# Swapping residues in a nanobody against 7,8-dihydroneopterin aldolase

The target is 7,8-dihydroneopterin aldolase from Gammaproteobacteria.

Target sequence: MEQADIDVVSIEGLTVETIIGVYDWEKEKKQQLVLDIQMSWDNQRAAVTDNIDDALDYALVSERVSAWVAEKPRQLIETVAEGVASLILNEFGVQNVEVRVAKPGAVPNAKTVAVSVRRSVFDSPFG

Starting nanobody: DVQLQASGGGSVQAGGSLRLSCVASQNISSFYVMGWYRQVPGSQRERVALIAKHRPIYAGSVEGRFTISRDNAKNSIYLQMNNLKPEDSAVYYCRAVKGDEYWGQGTQVTVSS

Backbone model:
């Protein structure tokens, strides 16, 4: 049983097309990335008040993340995962975030390849 | 363009209290995140306390001693700092995020033993 966990808001299967990869053929066409995002957020206040203003705006998070991922080419899914985590911590004040970025088709004999990062807003001296 | 003005710093003995203020030039209800950061010379700025919408979030080193609050009518956030320690000595900066980030000018806090 997990101890000391806070409530979580999840975004699962967020799909974004972008230029991603190190090879020349990858720089010529968009590929699909699939993101799974877990954000620590105490949901108790929203649950008691039933007021949208007390909830984490996961629709806005999804929109901001999708736009950032699609904005420009990147080589590594590690870079995408780190950037998405940083965006969420800095712009939404989420205390802890886990971001998984999957690149389906990156390895022919694998269903997908993914990188996960776990970051906290207070693990860095500057956000 | 958002201007943030931090104030309320000063010198105090260990165990004392100070209250920092940060006044914004625009309505603060539109900022998703506001907060306080601090910096000791030669080090990177560190997060001290954030307020995301209505939710305060604190660094472990200050939890239970510091309280962040907001007053929309005065376009201000505050940091009440109690039981101050010499380790809390730093320049304190307020920050607001609304797409772009905005920083206030610093206010010096000095805690003597």
């Amino acid at each position: 049983m997990e101890q000391a966990d806070i409530d979580v808001v999840s975004i699962e299967g967020l799909t974004v097309e972008t230029i991603i990869g190190v090879y020349d053929w990858e720089k010529e066409k968009k590929q699909q990335l699939v993101l799974d995002i877990q954000m620590s957020w105490d949901n108790q206040r929203a649950a008691v008040t039933d007021n949208i203003d007390d909830a984490l705006d996961y629709a806005l998070v999804s929109e901001r993340v999708s736009a950032w991922v699609a904005e420009k080419p990147r080589q590594l899914i590690e870079t995408v995962a780190e950037g998405v985590a940083s965006l969420i911590l800095n712009e939404f004040g989420v205390q802890n975030v886990e971001v998984r970025v999957a690149k389906p088709g990156a390895v022919p004999n694998a269903k997908t390849v993914a990188v996960s990062v776990r970051r906290s807003v207070f693990d860095s001296p500057f956000g | 363009d958002v201007q943030l003005q931090a104030s309320g710093g000063g010198s105090v003995q260990a165990g004392g209290s100070l209250r920092l203020s940060c006044v914004a030039s625009q309505n603060i209800s539109s900022f998703y995140v506001m907060g306080w950061y601090r910096q000791v010379p030669g080090s990177q700025r560190e997060r001290v306390a954030l307020i995301a919408k209505h939710r305060p979030i604190y660094a472990g080193s200050v939890e239970g001693r510091f309280t962040i609050s907001r007053d929309n009518a005065k376009n201000s956030i505050y940091l009440q700092m109690n039981n101050l320690k010499p380790e809390d000595s730093a320049v304190y900066y307020c920050r607001a995020v609304k797409g772009d980030e905005y920083w206030g000018q610093g206010t010096q806090v000095t805690v003597s033993s």

All structures and effects described here come from computation, with no experimental measurement.

## Step 1: K53->F and R55->Y

In the nanobody's CDR2, K53 touches target D53 and hydrogen-bonds to the backbone of target A55. R55 lies against target W41 and forms a salt bridge with target D42. With both swapped for aromatics, predicted affinity decreases sharply. No reliable binding pose emerges, so neither swap can be singled out.

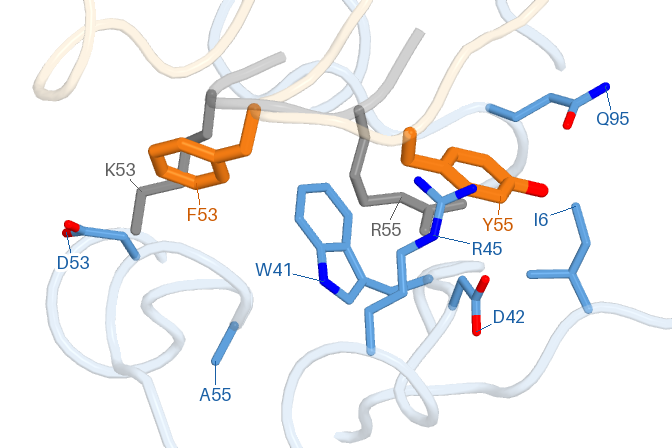
K53->F and R55->Y, with old side chains in gray, new ones in orange and target residues, including W41, D42, D53 and A55, in blue. In every panel, a dashed line is a polar contact in that particular model; the description keeps to bonds found in a majority of the models.

## Step 2: R55->Q and Y58->V

R55, the partner of target D42, now becomes glutamine, while Y58, which grazes target F122, becomes valine. Predicted affinity is much higher, and this design replaces the starting one as the baseline. Q55 still touches target W41 and D42, trading the salt bridge for a hydrogen bond to the D42 backbone. A neutral amide may fit better here, although this step cannot separate the swaps.

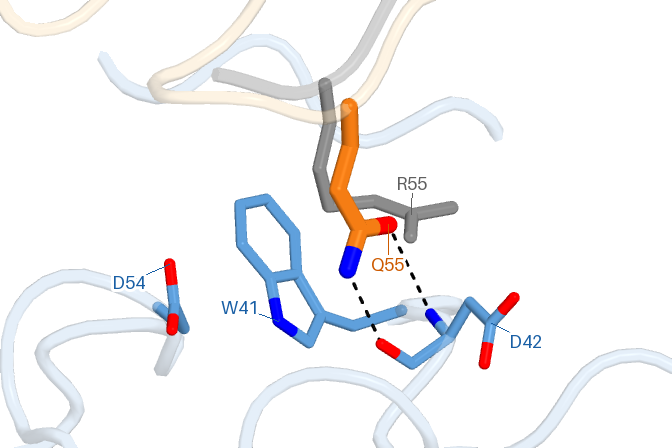
R55->Q beside target W41, D42 and D54.

## Step 3: I57->L and V58->L

I57 rests on target Q95 and F122, and V58 only brushes the latter. With leucine at both positions, predicted affinity is essentially unchanged, and the baseline stays. The leucines make the same contacts, as expected of similar hydrophobic side chains. Binder R95 adds a hydrogen bond to the backbone of target N90, without evident benefit.

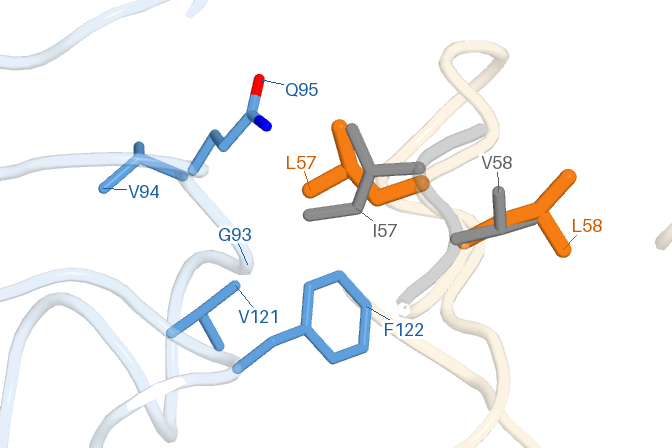
I57->L and V58->L near target Q95, V121 and F122.

## Step 4: A52->F

A52 sits against target W41 and G93. The phenylalanine variant is far inferior by the score and cannot be placed with confidence. A space that suits a methyl group probably has no room for a ring.

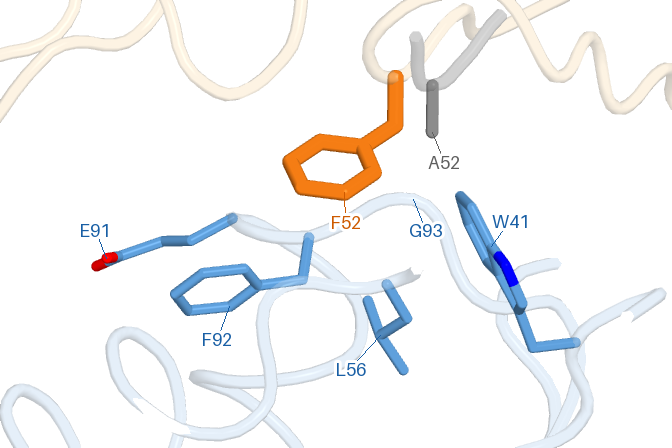
A52->F among target W41, F92 and G93.

## Step 5: H54->Y and R95->Y

H54 contacts target R45 and D54, while R95 in CDR3 just reaches target N90. Predicted affinity is lower with the two tyrosines. Y54 keeps target R45 but loses D54, and Y95 remains marginal. The lost contact may matter, but either swap could be responsible.

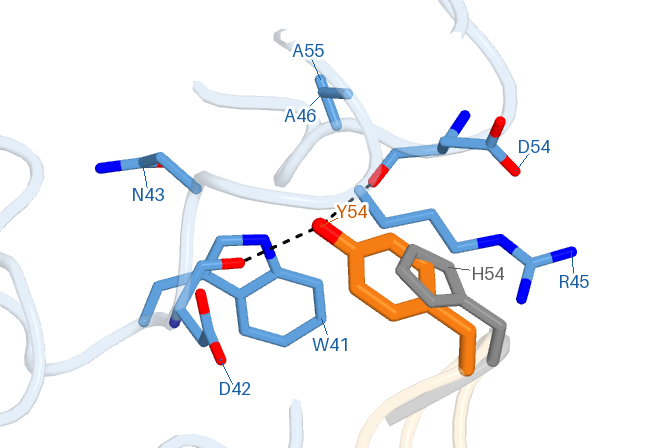
H54->Y next to target R45 and D54.

## Step 6: Y32->L and I57->W

Y32 in CDR1 touches target L56, D57 and F92 and hydrogen-bonds to the D57 backbone. I57 meets target Q95 and F122. Swapping both makes predicted affinity much lower.

L32 touches target L60 and F92 but lacks the hydrogen bond. W57 adds target V121, while binder R47 and L50 lose their packing against it. The bulky indole may be displacing its neighbors, though the missing tyrosine could also contribute.

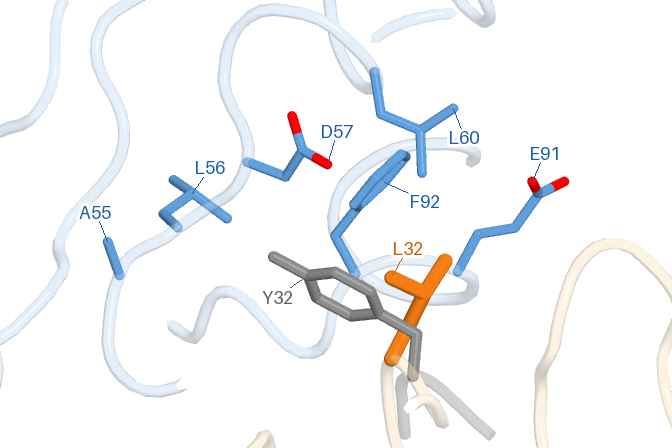
Y32->L with target L56, D57, L60 and F92.

## Step 7: K53->I

K53 donates a hydrogen bond to the backbone of target A55. With isoleucine in its place, predicted affinity decreases. I53 leans on target W41, but this nonpolar contact apparently does not make up for losing the lysine's charged, hydrogen-bonding tip.

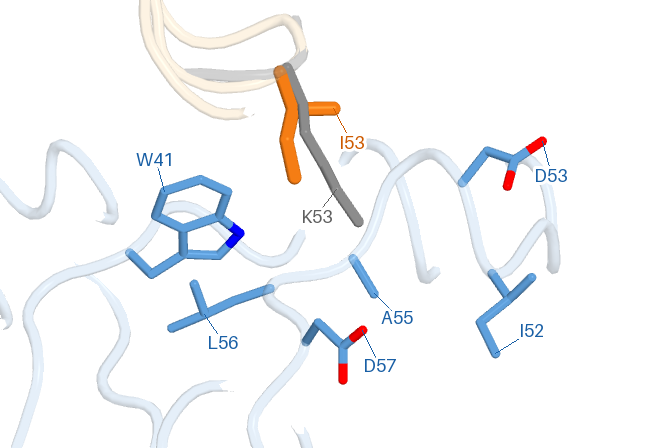
K53->I near target W41, D53 and A55.

## Step 8: Q55->N and V58->Y

Q55 touches target W41 and bonds to the backbone of target D42, while V58 skims target F122. Shortening the amide and restoring the tyrosine gives a design comparable by the score, so the baseline is kept.

N55 retains only target W41, and Y58 stays peripheral. This variant differs from the start only at position 55, which suggests that the gain in step 2 owes more to replacing arginine than to the new hydrogen bond or the valine.

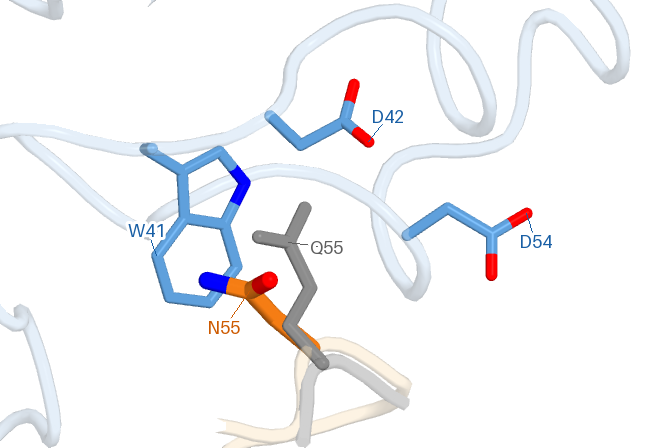
Q55->N beside target W41, D42 and D54.

## Step 9: I57->G and V58->P

I57 covers target Q95 and F122, with V58 at the edge of that patch. Predicted affinity decreases steeply after these swaps, and no dependable pose is found. Glycine removes the packing side chain and proline restricts the backbone, so either might unsettle this stretch of CDR2.

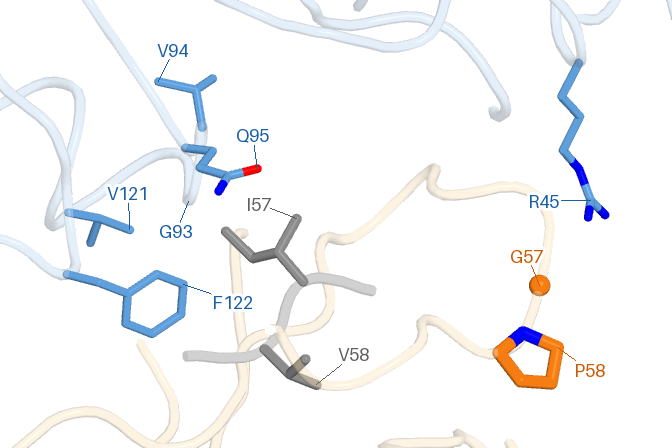
I57->G and V58->P, laid onto the earlier design's pose, near target Q95 and F122.

## Step 10: L50->R and K53->P

L50 contacts target V121, and K53 bonds to the backbone of target A55. The double swap is far inferior by the score, and its placement on the target is uncertain. A charge beside a hydrophobic patch and a proline in the loop are both plausible causes.

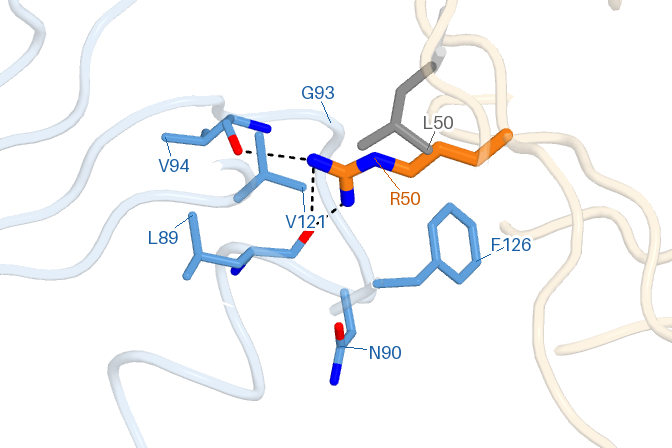
L50->R near target N90, G93 and V121.

## Step 11: V33->L

V33 in CDR1 touches target G93. Leucine increases predicted affinity and is carried forward. L33 reaches target E91 as well as G93, binder L50 gains target F122, and binder R95 bonds to the backbone of target N90. The longer side chain probably fills the space more snugly.

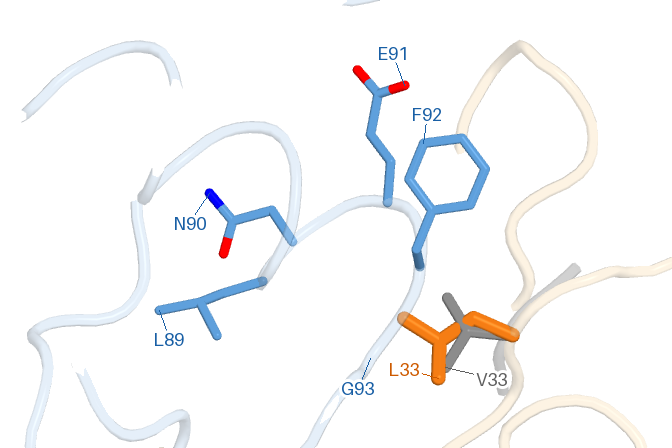
V33->L against target E91, F92 and G93.

## Step 12: Q55->E

Q55 lies against target W41 and D42, hydrogen-bonded to the latter's backbone. Predicted affinity is lower with glutamate. E55 loses those contacts and puts a negative charge near target D42. Since the side chain's shape hardly changes, repulsion is a likely reason.

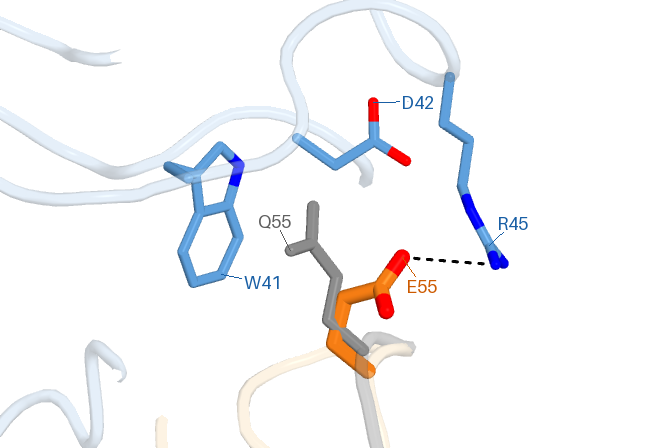
Q55->E with target W41, D42 and R45.

## Step 13: Y32->D and I57->M

In the current baseline, Y32 only grazes target D57 and E91, while I57 still rests on target Q95 and F122. The pair of swaps is superior by the score and enters the baseline.

D32 touches target F92, and M57 keeps the isoleucine's partners. The contacts do not explain the gain: D32 sits near the like-charged target D57, and binder K53 loses its hydrogen bond. Neither swap can be credited alone.

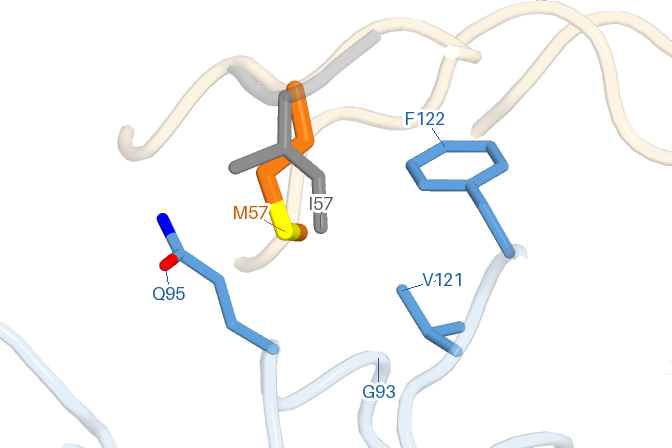
I57->M beside target Q95, V121 and F122.

## Step 14: G99->V

G99 in CDR3 has no lasting contact with the target. Predicted affinity is higher with valine, which joins the baseline. V99 reaches L60 and R64 on a target helix. Binder K98 also gains a salt bridge to target D57, and binder K53 recovers its hydrogen bond. Valine probably helps by adding contact surface and steadying a flexible loop.

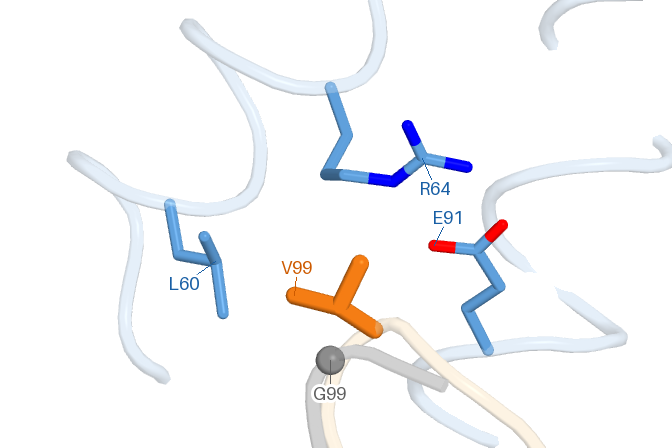
G99->V near target L60, R64 and E91.

## Step 15: D32->Y and V58->W

D32 touches target F92 close to target D57, and V58 has little contact beyond brushing target F122. With aromatics at both sites, predicted affinity decreases greatly.

Y32 meets target W41 and F92, and W58 meets target V121. However, binder K98 loses its salt bridge, V99 loses target R64, and L33 loses target F92. The added bulk may shift the nanobody enough to outweigh any relief of repulsion.

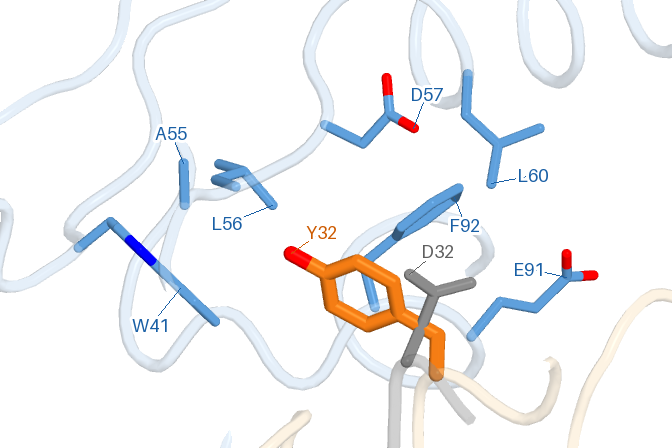
D32->Y among target W41, D57 and F92.

## Step 16: L50->Y

L50 lies on target V121 and F122. Tyrosine here is inferior by the score. Y50 keeps both contacts and hydrogen-bonds to the backbone of target G93, but binder L33 loses target E91 and G93. The ring seems to gain its contacts at a neighbor's expense.

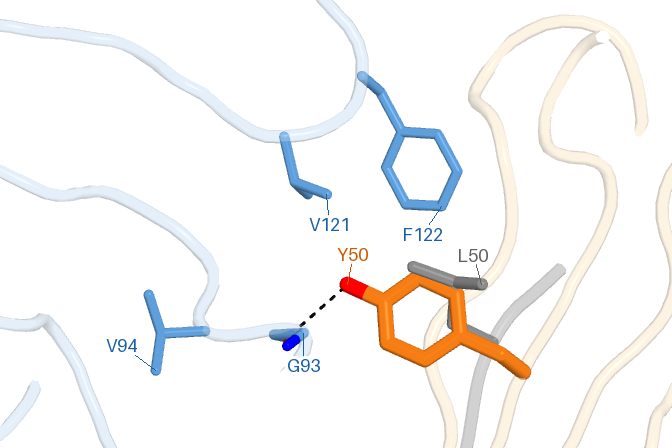
L50->Y with target G93, V121 and F122.

## Step 17: K98->R

K98 forms a salt bridge with target D57 and touches target L60. Arginine leaves predicted affinity about level and is not adopted. R98 preserves both interactions, suggesting that either long, positive side chain serves, though binder H54 loses a hydrogen bond to target D54.

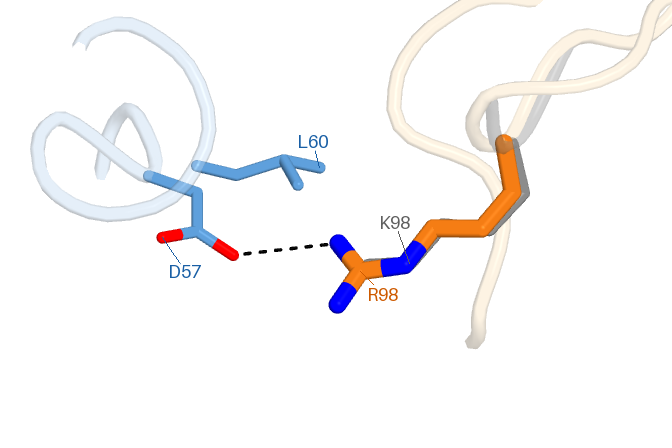
K98->R beside target D57 and L60.

## The final design

The best design is the baseline from step 14, carrying Y32->D, V33->L, R55->Q, I57->M, Y58->V and G99->V. Its predicted affinity is much higher than that of the starting nanobody, and its interface is modelled with confidence.

Final sequence: DVQLQASGGGSVQAGGSLRLSCVASQNISSFDLMGWYRQVPGSQRERVALIAKHQPMVAGSVEGRFTISRDNAKNSIYLQMNNLKPEDSAVYYCRAVKVDEYWGQGTQVTVSS

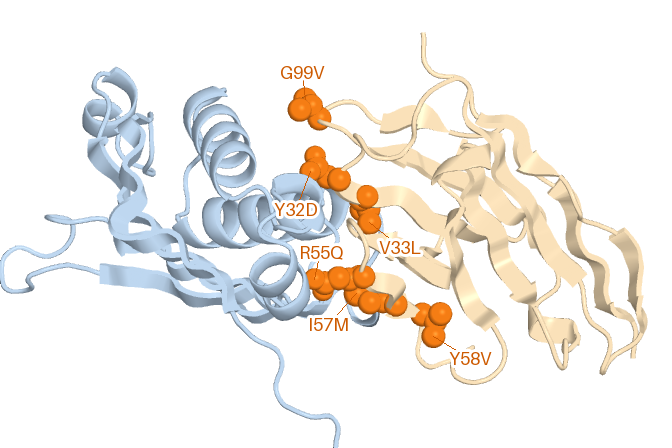
The final complex, with the target in pale blue, the binder in pale orange and side chains that differ from the start as orange spheres.

## What this target wants from a binder

In CDR2, the predictions favor a small residue at 52 against target W41 and G93, lysine at 53 near target A55, and a neutral amide at 55 beside target D42. Histidine at 54 is probably worth keeping.

Moderately sized hydrophobic side chains are favored at several sites: leucine at 33 against target E91 to G93, leucine at 50 on target V121 and F122, and valine at 99 on target L60 and R64. Methionine at 57 and aspartate at 32 are supported only as a pair. Lysine or arginine at 98 can partner target D57. The unchanged framework also contributes, with binder Y37, R47 and W103 gathered around target F126.

The predictions argue against aromatics at 50 or 52, isoleucine at 53 and a negative charge at 55. Tryptophan at 57 or 58 and proline at 53 or 58 also look risky, though they appear only in double swaps. Overall, the favored designs add contacts while preserving the packing of neighboring residues.